The surface this antibody Fv covers on the UPF0251 protein Swol_2090, from Syntrophomonas wolfei subsp. wolfei, has two parts. One is a stretch of mixed charged and hydrophobic residues, met mainly by the heavy chain. The other is a helix and the loop after it, where both chains make contact.

Target sequence: MAREPRCRRVEYMPRVECFKPAGIPLSRLEEVQIKVEELEAIRLKDYLRLEQEDCARRMQVSRPTFQRILVEARAKIAYALSSGRAIRIEGGNYCMGAGYCRRRQREIREGEPCDFKGIAIRTESDATDN

Starting Fv: VH: QVQLQESGPGLVKPSETLSLTCTVSGFDDDFYFVHWVRQAPGKGLEWLGVINSDGVPTYNTPFTSRLTISVDTSKNQFSLKLSSVTAADTAVYYCARLLNNAFAHWGQGTLVTVSS VL: EIVLTQSPDFQSVTPKEKVTITCRASQSVSQNLHWYQQKPDQSPKLLIKHAKKLESGIPSRFSGSGSGTDFTLTINSLEAEDAATYYCQQTYFPPVTFGQGTKLEIK

Structure prediction before any mutation:
């Protein structure tokens, strides 16, 4: 039986789904799609400055898989910003869930697991395309 | 009213540089993108790259060492230069514009033959 | 890069018949897949944008369906003027890529 890709755990679902150059209508812009798990990788590694092993653990992916997601996310962001393209956050293969307890956040950052409850799972088939 | 027109020499010798111009009109935006696409005789469409009106280009990976795309906004002209050409570069060359993420406007195309 | 694979490469068809052309993407492109018609010695012409939206001026016998990785262009009741090569194309992420093309000929 072929192994299916695991959904990537996402702790935060962004409410803002589009970033664009000011003063130019979206119909006139080209877009770059950032998957939800790609933005999560950026958040964990580049915003929160966590080590790769911690990022991978929080997303419940292997370290090589985390790195692949991160490299692609960074490339897409650089492309969009450098060339004047809009960024649309949508799609991806992810599941929603609390990534940490509030009281154990430092411990998770240092490698200790947090008990996750009520994890919502969302796949690309569940994502709204319009 | 949006129009794109390719122009340039139809014949280029091997190892020389292919140079084409896309003249645009009917663009009433301050900021836009122009794409280059080519088609070898009897073959499919191949994307070469894109440039925005501020002059920031993006090239398809196989062409990064040979391809230069540029713009002269004072003349509404976009240029394509492809160096060290071979017979494999013989193609019809198009410029095109995306609108709503689809290629709604294409030039008529210009055939470039690479031959001794 | 995102590879688009069309099927079939070539089809000889009888007028008035229904024609179906498929395009499969190597990874999801959501609905950022578009269809073009190209007649000999002409530029490509946009038919369908965003998988399903018929471009203005295109006859209603053309339709598109699909999302993600599997897409279909359908011509209901083929006309003689529909003899052409058809390409799918994605704008989901660079490089922009096209399918290899499907040539339709009239029997």
């Amino acid at each position: 039986m072929a192994r299916e890709p695991r959904c990537r755990r996402v702790e935060y679902m962004p409410r803002v789904e589009c970033f664009k150059p000011a003063g130019i209508p979206l119909s006139r812009l080209e877009e770059v799609q950032i998957k939800v798990e790609e933005l999560e990788a950026i958040r964990l590694k580049d915003y929160l400055r966590l080590e790769q092993e911690d990022c991978a653990r929080r997303m419940q992916v292997s370290r090589p898989t985390f790195q692949r997601i991160l490299v692609e996310a960074r490339a897409k962001i650089a492309y969009a910003l450098s060339s004047g393209r809009a960024i649309r956050i949508e799609g991806g293969n992810y599941c929603m869930g609390a990534g940490y307890c509030r009281r154990r956040q430092r411990e998770i950052r240092e490698g200790e697991p947090c008990d996750f409850k009520g994890i919502a799972i969302r796949t690309e088939s569940d994502a709204t395309d319009n | 009213q949006v129009q794109l027109q390719e122009s340039g020499p139809g014949l280029v010798k091997p190892s020389e540089t292919l140079s084409l111009t896309c003249t645009v009109s009917g663009f009433d935006d301050d900021f836009y993108f122009v794409h280059w696409v080519r088609q070898a005789p009897g073959k499919g469409l191949e994307w070469l790259g894109v440039i925005n009106s501020d002059g920031v280009p993006t090239y398809n990976t196989p062409f990064t060492s040979r391809l230069t795309i540029s713009v002269d906004t004072s003349k509404n002209q976009f240029s394509l230069k492809l160096s060290s050409v071979t017979a494999a570069d013989t193609a019809v060359y198009y410029c095109a514009r995306l609108l709503n993420n689809a290629f709604a406007h294409w030039g008529q195309g210009t055939l470039v033959t690479v031959s001794s | 890069e995102i590879v688009l694979t069309q099927s079939p490469d070539f089809q000889s068809v009888t007028p008035k018949e229904k024609v179906t052309i498929t395009c499969r993407a190597s990874q999801s492109v959501s609905q950022n897949l578009h269809w073009y018609q190209q007649k000999p010695d002409q530029s490509p012409k946009l038919l369908i944008k965003h998988a399903k939206k018929l471009e203005s001026g295109i006859p209603s016998r053309f339709s598109g369906s699909g999302s993600g990785t599997d897409f279909t262009l359908t011509i209901n009741s083929l006309e003689a003027e529909d003899a052409a090569t058809y390409y799918c194309q994605q704008t989901y992420f660079p490089p922009v890529t096209f399918g290899q093309g499907t040539k339709l000929e009239i029997k």

Binder residues carry H: or L: for the heavy or light chain, and target residues have no prefix. Numbering is sequential along each chain. Every structure and binding outcome here comes from computation rather than experiment. Each round alters the template, meaning the best design so far.

## Round 1: L:S30G

Predicted binding after L:S30G remains comparable. In CDR-L1, the serine only grazes Q33 and the glycine only grazes E124, so this side chain seems to contribute little. The starting design remains the template.

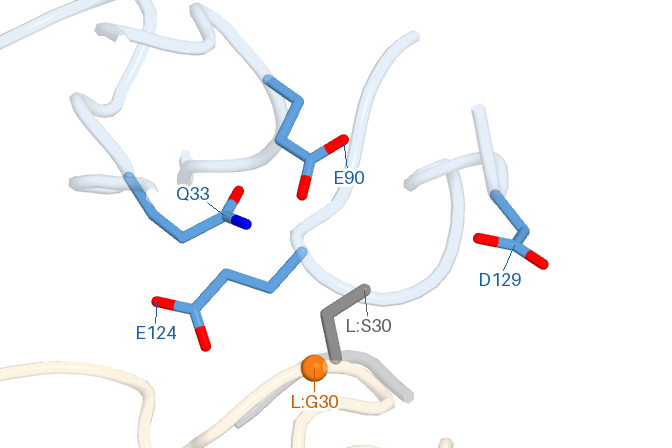
L:S30G near Q33, E90, E124 and D129, with the old side chain gray, the new one orange and target residues blue. These views use one predicted model apiece and draw its polar contacts as dashes; the description keeps to bonds found in a majority of the models.

## Round 2: H:L99Y/L:F93W

The binder with H:L99Y/L:F93W should bind more avidly than the template, and replaces it. In CDR-H3, leucine merely brushes S27 and R28, whereas tyrosine rests against both and hydrogen-bonds to R28. In CDR-L3, tryptophan keeps phenylalanine's contact with K76 and also reaches Y79. Either larger side chain could be responsible.

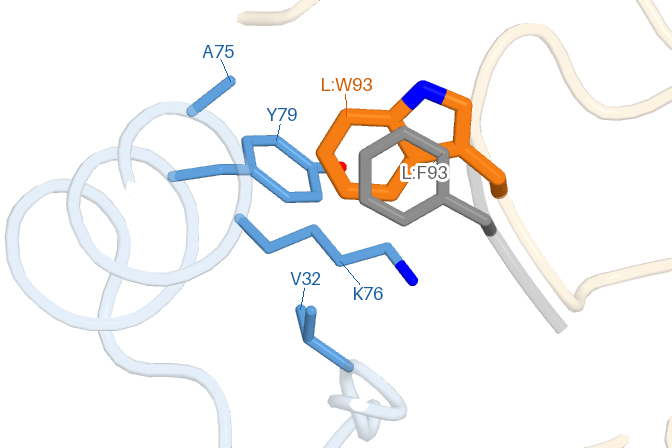
L:F93W beside V32, A75, K76 and Y79.

## Round 3: H:V56Q/H:T58Y

The model suggests that H:V56Q/H:T58Y probably lowers affinity, so the template stays. In CDR-H2, glutamine trades valine's packing against S83 for a hydrogen bond to the S82 backbone, while tyrosine lies against Y79 as threonine does. H:Y99 also loses its bond to R28.

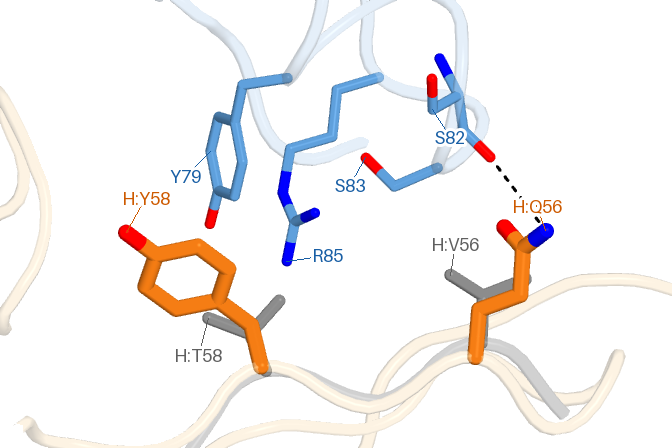
H:V56Q/H:T58Y with Y79, S82, S83 and R85.

## Round 4: L:S30G/L:W93F

For L:S30G/L:W93F, we'd expect weaker binding than the template's. The variant cannot be placed reliably on the target, so its contacts are unknown. Since L:S30G alone looks neutral in round 1, suspicion falls on removing the tryptophan from K76 and Y79.

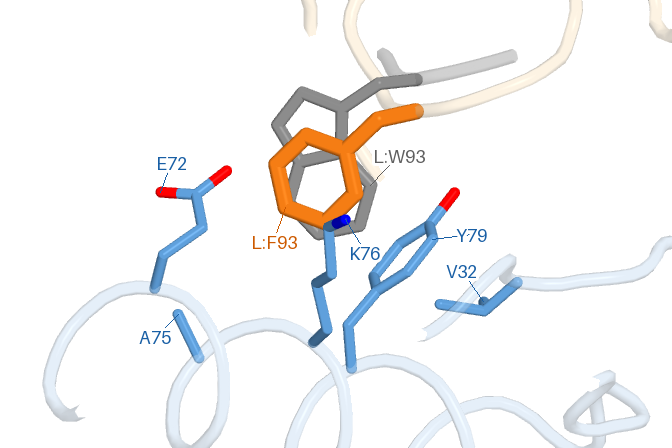
L:W93F near A75, K76 and Y79.

## Round 5: H:V34I/H:N52H

H:V34I/H:N52H likely makes a looser binder. Neither residue at H:34 touches the target consistently. In CDR-H2, histidine sits against G84 but gives up asparagine's hydrogen bond to the S83 backbone. H:F31 and H:V56 also lose packing, suggesting that the ring may fit this corner poorly.

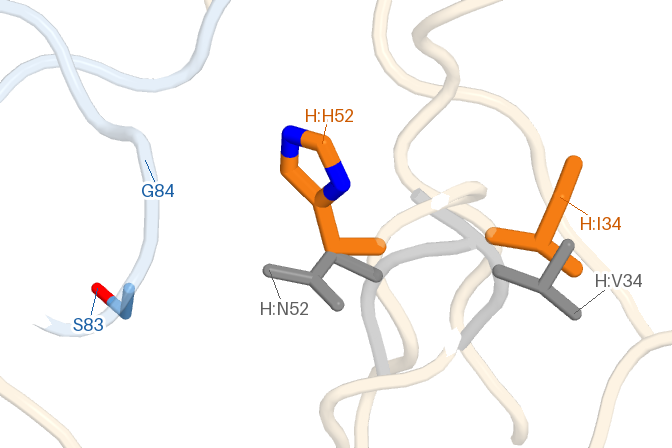
H:V34I/H:N52H with S83 and G84.

## Round 6: H:D29Y/H:V50Y

Next to the template, H:D29Y/H:V50Y is predicted to bind far worse, and no dependable bound structure emerges. Tyrosine cannot reproduce the salt bridge from H:D29 in CDR-H1 to R28. At H:50, it may crowd a space where valine just reaches E30 and R85. These effects cannot be separated.

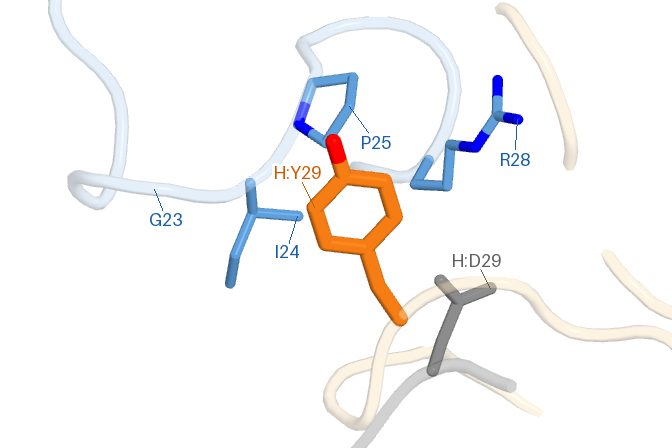
H:D29Y near I24, P25 and R28.

## Round 7: L:N32V

Modelled binding deteriorates after L:N32V. This CDR-L1 asparagine lightly touches Q33, while valine makes no lasting contact. A polar group may suit the neighboring glutamine better, though so faint a contact explains little.

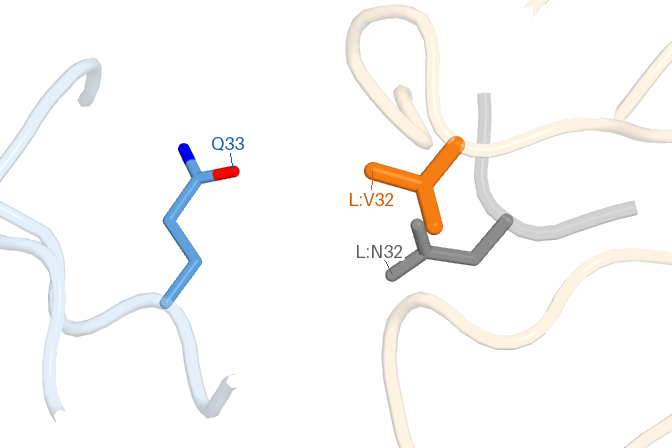
L:N32V beside Q33.

## Round 8: H:D29E

With H:D29E, the binder should bind about as avidly as the template. Glutamate preserves both the packing and the salt bridge with R28, although CDR-H3 loses hydrogen bonds to S27 and R28. Charge may matter more than length here. The template keeps aspartate.

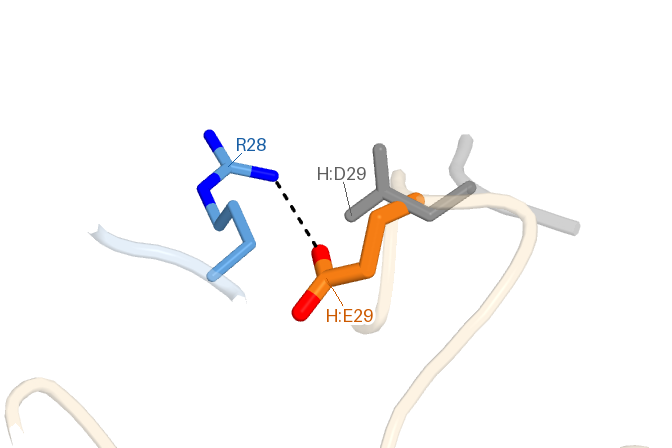
H:D29E beside R28.

## Round 9: H:L98T

The model suggests that H:L98T leaves affinity far higher than before, and it joins the template. Leucine presses a purely hydrocarbon side chain against the charged E30. Threonine keeps this CDR-H3 contact and adds a hydrogen bond, plausibly compensating the carboxylate for the water it sheds on binding.

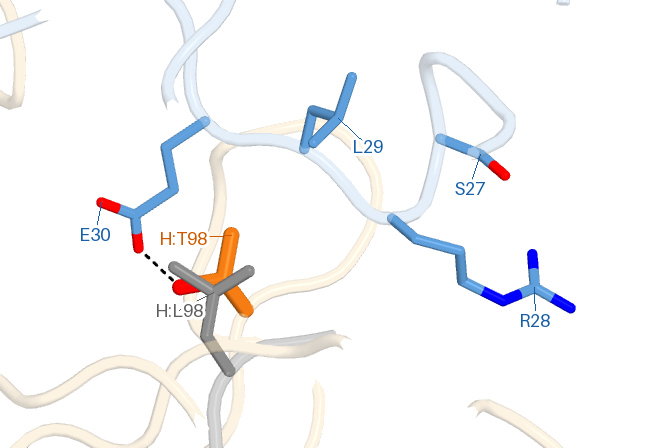
H:L98T with S27, R28, L29 and E30.

## Round 10: H:Y99A/L:W93F

We'd expect H:Y99A/L:W93F to bind more weakly than the new template. Alanine loses tyrosine's hold on R28 and scarcely reaches S27, and R28 switches its salt bridge from H:D29 to H:D28. Phenylalanine still meets A75, K76 and Y79, but with a smaller ring. Either substitution could contribute.

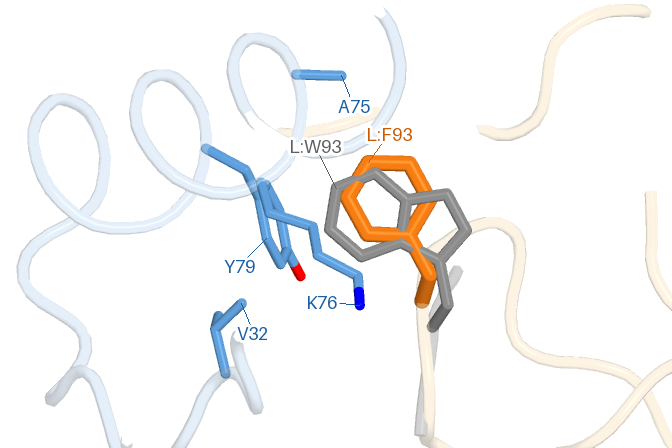
L:W93F with V32, A75, K76 and Y79.

## Round 11: H:F33D/H:H35N

H:F33D/H:H35N likely makes a much looser binder, with no trustworthy placement on the target. In the template's CDR-H1, H:F33 lies against L29, E30 and R85, and H:H35 hydrogen-bonds to E30. Aspartate would put negative charge beside E30, and asparagine may be too short to keep histidine's bond.

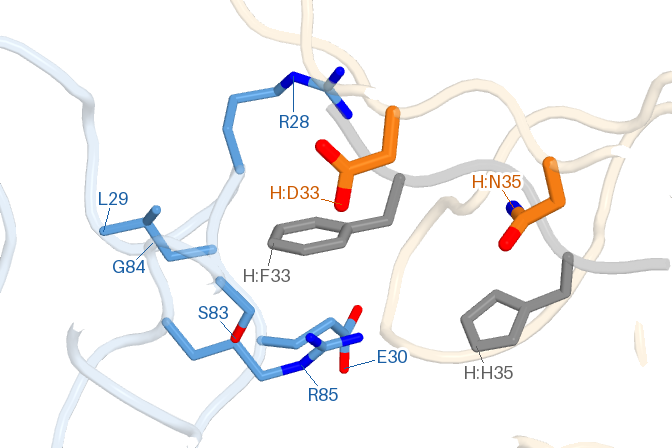
H:F33D/H:H35N near L29, E30 and R85.

## Round 12: H:F33A/L:V96F

Compared with the template, H:F33A/L:V96F is computed to bind far worse. Alanine retains only a glancing contact with E30. In CDR-L3, where valine has no regular partner, phenylalanine just brushes Y79. Together with round 11, this points to the H:F33 ring as important, although neither round isolates it.

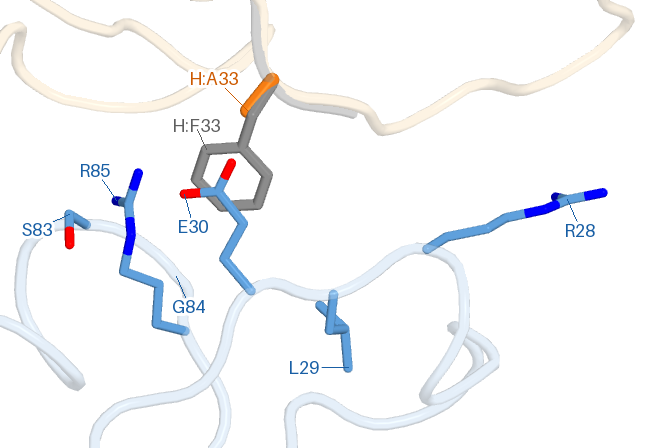
H:F33A near L29, E30 and R85.

## Round 13: L:W93F

Predicted binding deteriorates sharply after L:W93F alone. Both rings touch A75, K76 and Y79, but the broader indole presumably covers this helix more fully. The effect also seems to spread, as H:T58 leaves Y79, H:F31 leaves G84 and H:Y99 loses its bond to R28.

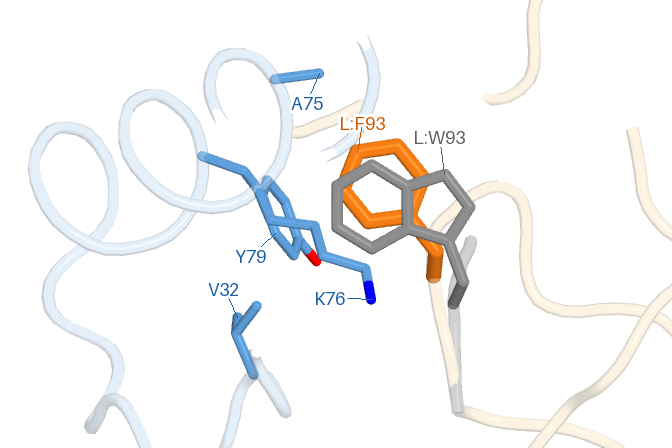
L:W93F beside V32, A75, K76 and Y79.

## Round 14: H:Y99L/L:W93F

The H:Y99L/L:W93F binder should bind about as avidly as the template, which is retained. Leucine only skims S27 and R28, where tyrosine packs, and phenylalanine keeps the helix contacts. The contacts do not explain why this pair fares better than L:W93F alone. Tryptophan's value apparently depends on context, and tyrosine at H:99 has no established benefit of its own.

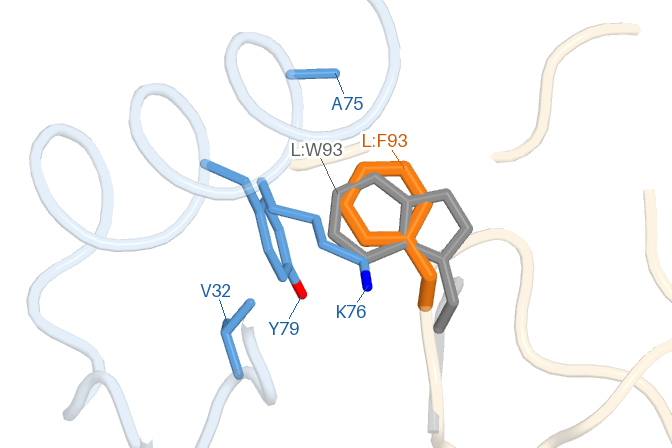
L:W93F alongside A75, K76 and Y79.

## Round 15: H:T98N

The model suggests that H:T98N leaves affinity about where it is, so threonine stays. Asparagine rests against E30 without the hydrogen bond. This refines round 9: replacing leucine with something smaller and polar may matter more than that particular bond.

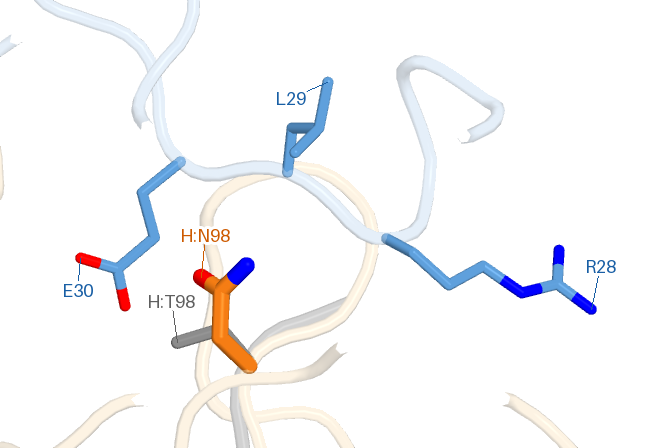
H:T98N with R28, L29 and E30.

## Round 16: H:N100R/L:V96Y

For H:N100R/L:V96Y, we'd expect slightly stronger binding, and both substitutions enter the template. In CDR-H3, asparagine's packing and backbone hydrogen bond with S27 give way to a salt bridge from arginine to E31. L:Y96 hydrogen-bonds to Y79 from a previously idle position. Arginine's closeness to the positive R88, and the lost bond between H:Y99 and R28, may limit the gain.

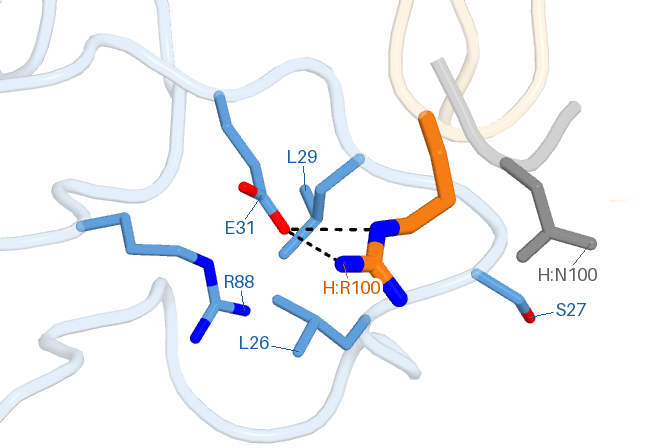
H:N100R with S27, E31 and R88.

## Round 17: H:F31Y/H:R100G

H:F31Y/H:R100G likely makes the binder neither tighter nor looser, leaving the template unchanged. In CDR-H1, tyrosine keeps the packing against I24 and L29 and turns the G84 contact into a hydrogen bond to its backbone. Glycine removes both the attraction to E31 and the repulsion from R88. The substitutions may offset each other, or each may matter little.

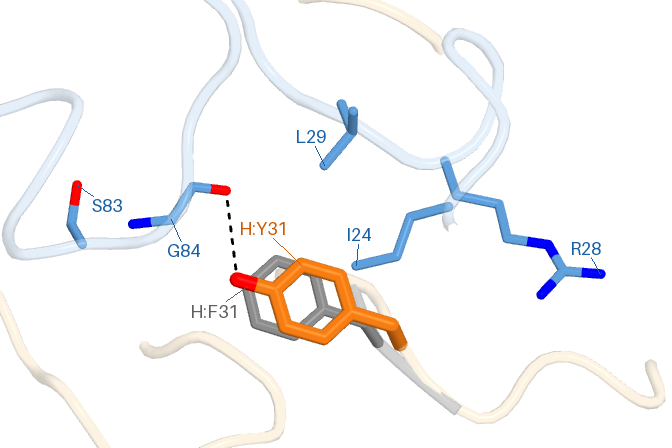
H:F31Y with I24, L29 and G84.

## Round 18: H:V50E/L:N32K

Next to the template, H:V50E/L:N32K is predicted to bind worse. Where valine makes only light contact, glutamate pairs with R85 and hydrogen-bonds to Y79, but it also approaches the negative E30. Lysine exchanges asparagine's bond to Q33 for a salt bridge with E31, which H:R100 loses. The new ion pairs seem not to repay the repulsion and competition.

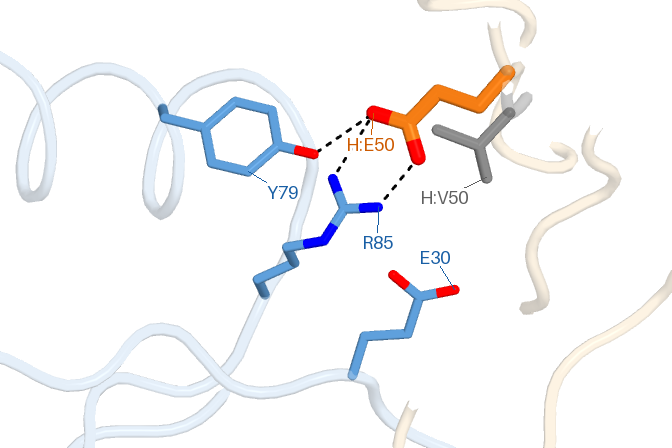
H:V50E with E30, Y79 and R85.

## What this target asks of a binder

The best design is the round 16 template, H:L98T/H:L99Y/H:N100R/L:F93W/L:V96Y. Its interface is modelled with confidence, and it is predicted to bind far better than the start.

Final Fv: VH: QVQLQESGPGLVKPSETLSLTCTVSGFDDDFYFVHWVRQAPGKGLEWLGVINSDGVPTYNTPFTSRLTISVDTSKNQFSLKLSSVTAADTAVYYCARTYRNAFAHWGQGTLVTVSS VL: EIVLTQSPDFQSVTPKEKVTITCRASQSVSQNLHWYQQKPDQSPKLLIKHAKKLESGIPSRFSGSGSGTDFTLTINSLEAEDAATYYCQQTYWPPYTFGQGTKLEIK

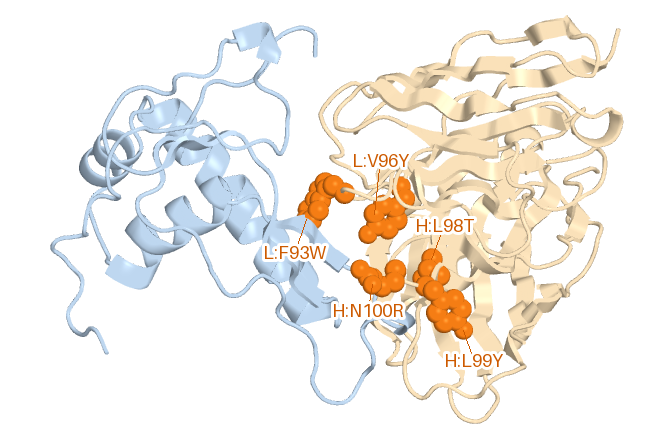
The final complex, with the target pale blue, the binder pale orange and side chains that differ from the start as orange spheres.

The predictions favor polar partners for E30: threonine or asparagine at H:98, alongside H:H35. They also favor aromatic cover, with H:F33 against L29, E30 and R85, a ring at H:31 over I24 and L29, and, in most backgrounds, tryptophan at L:93 on A75, K76 and Y79. The evidence is most direct for H:98 and L:93.

Around this core, the favored designs keep an acid at H:29 for R28, asparagine at H:52 for the S83 backbone and asparagine at L:32 beside Q33. H:99, H:100 and L:30 appear more forgiving.

The predictions argue against leucine at H:98, valine at L:32 and, on the evidence of paired substitutions, removing the H:F33 ring or putting a bulky or acidic residue at H:50, close to E30.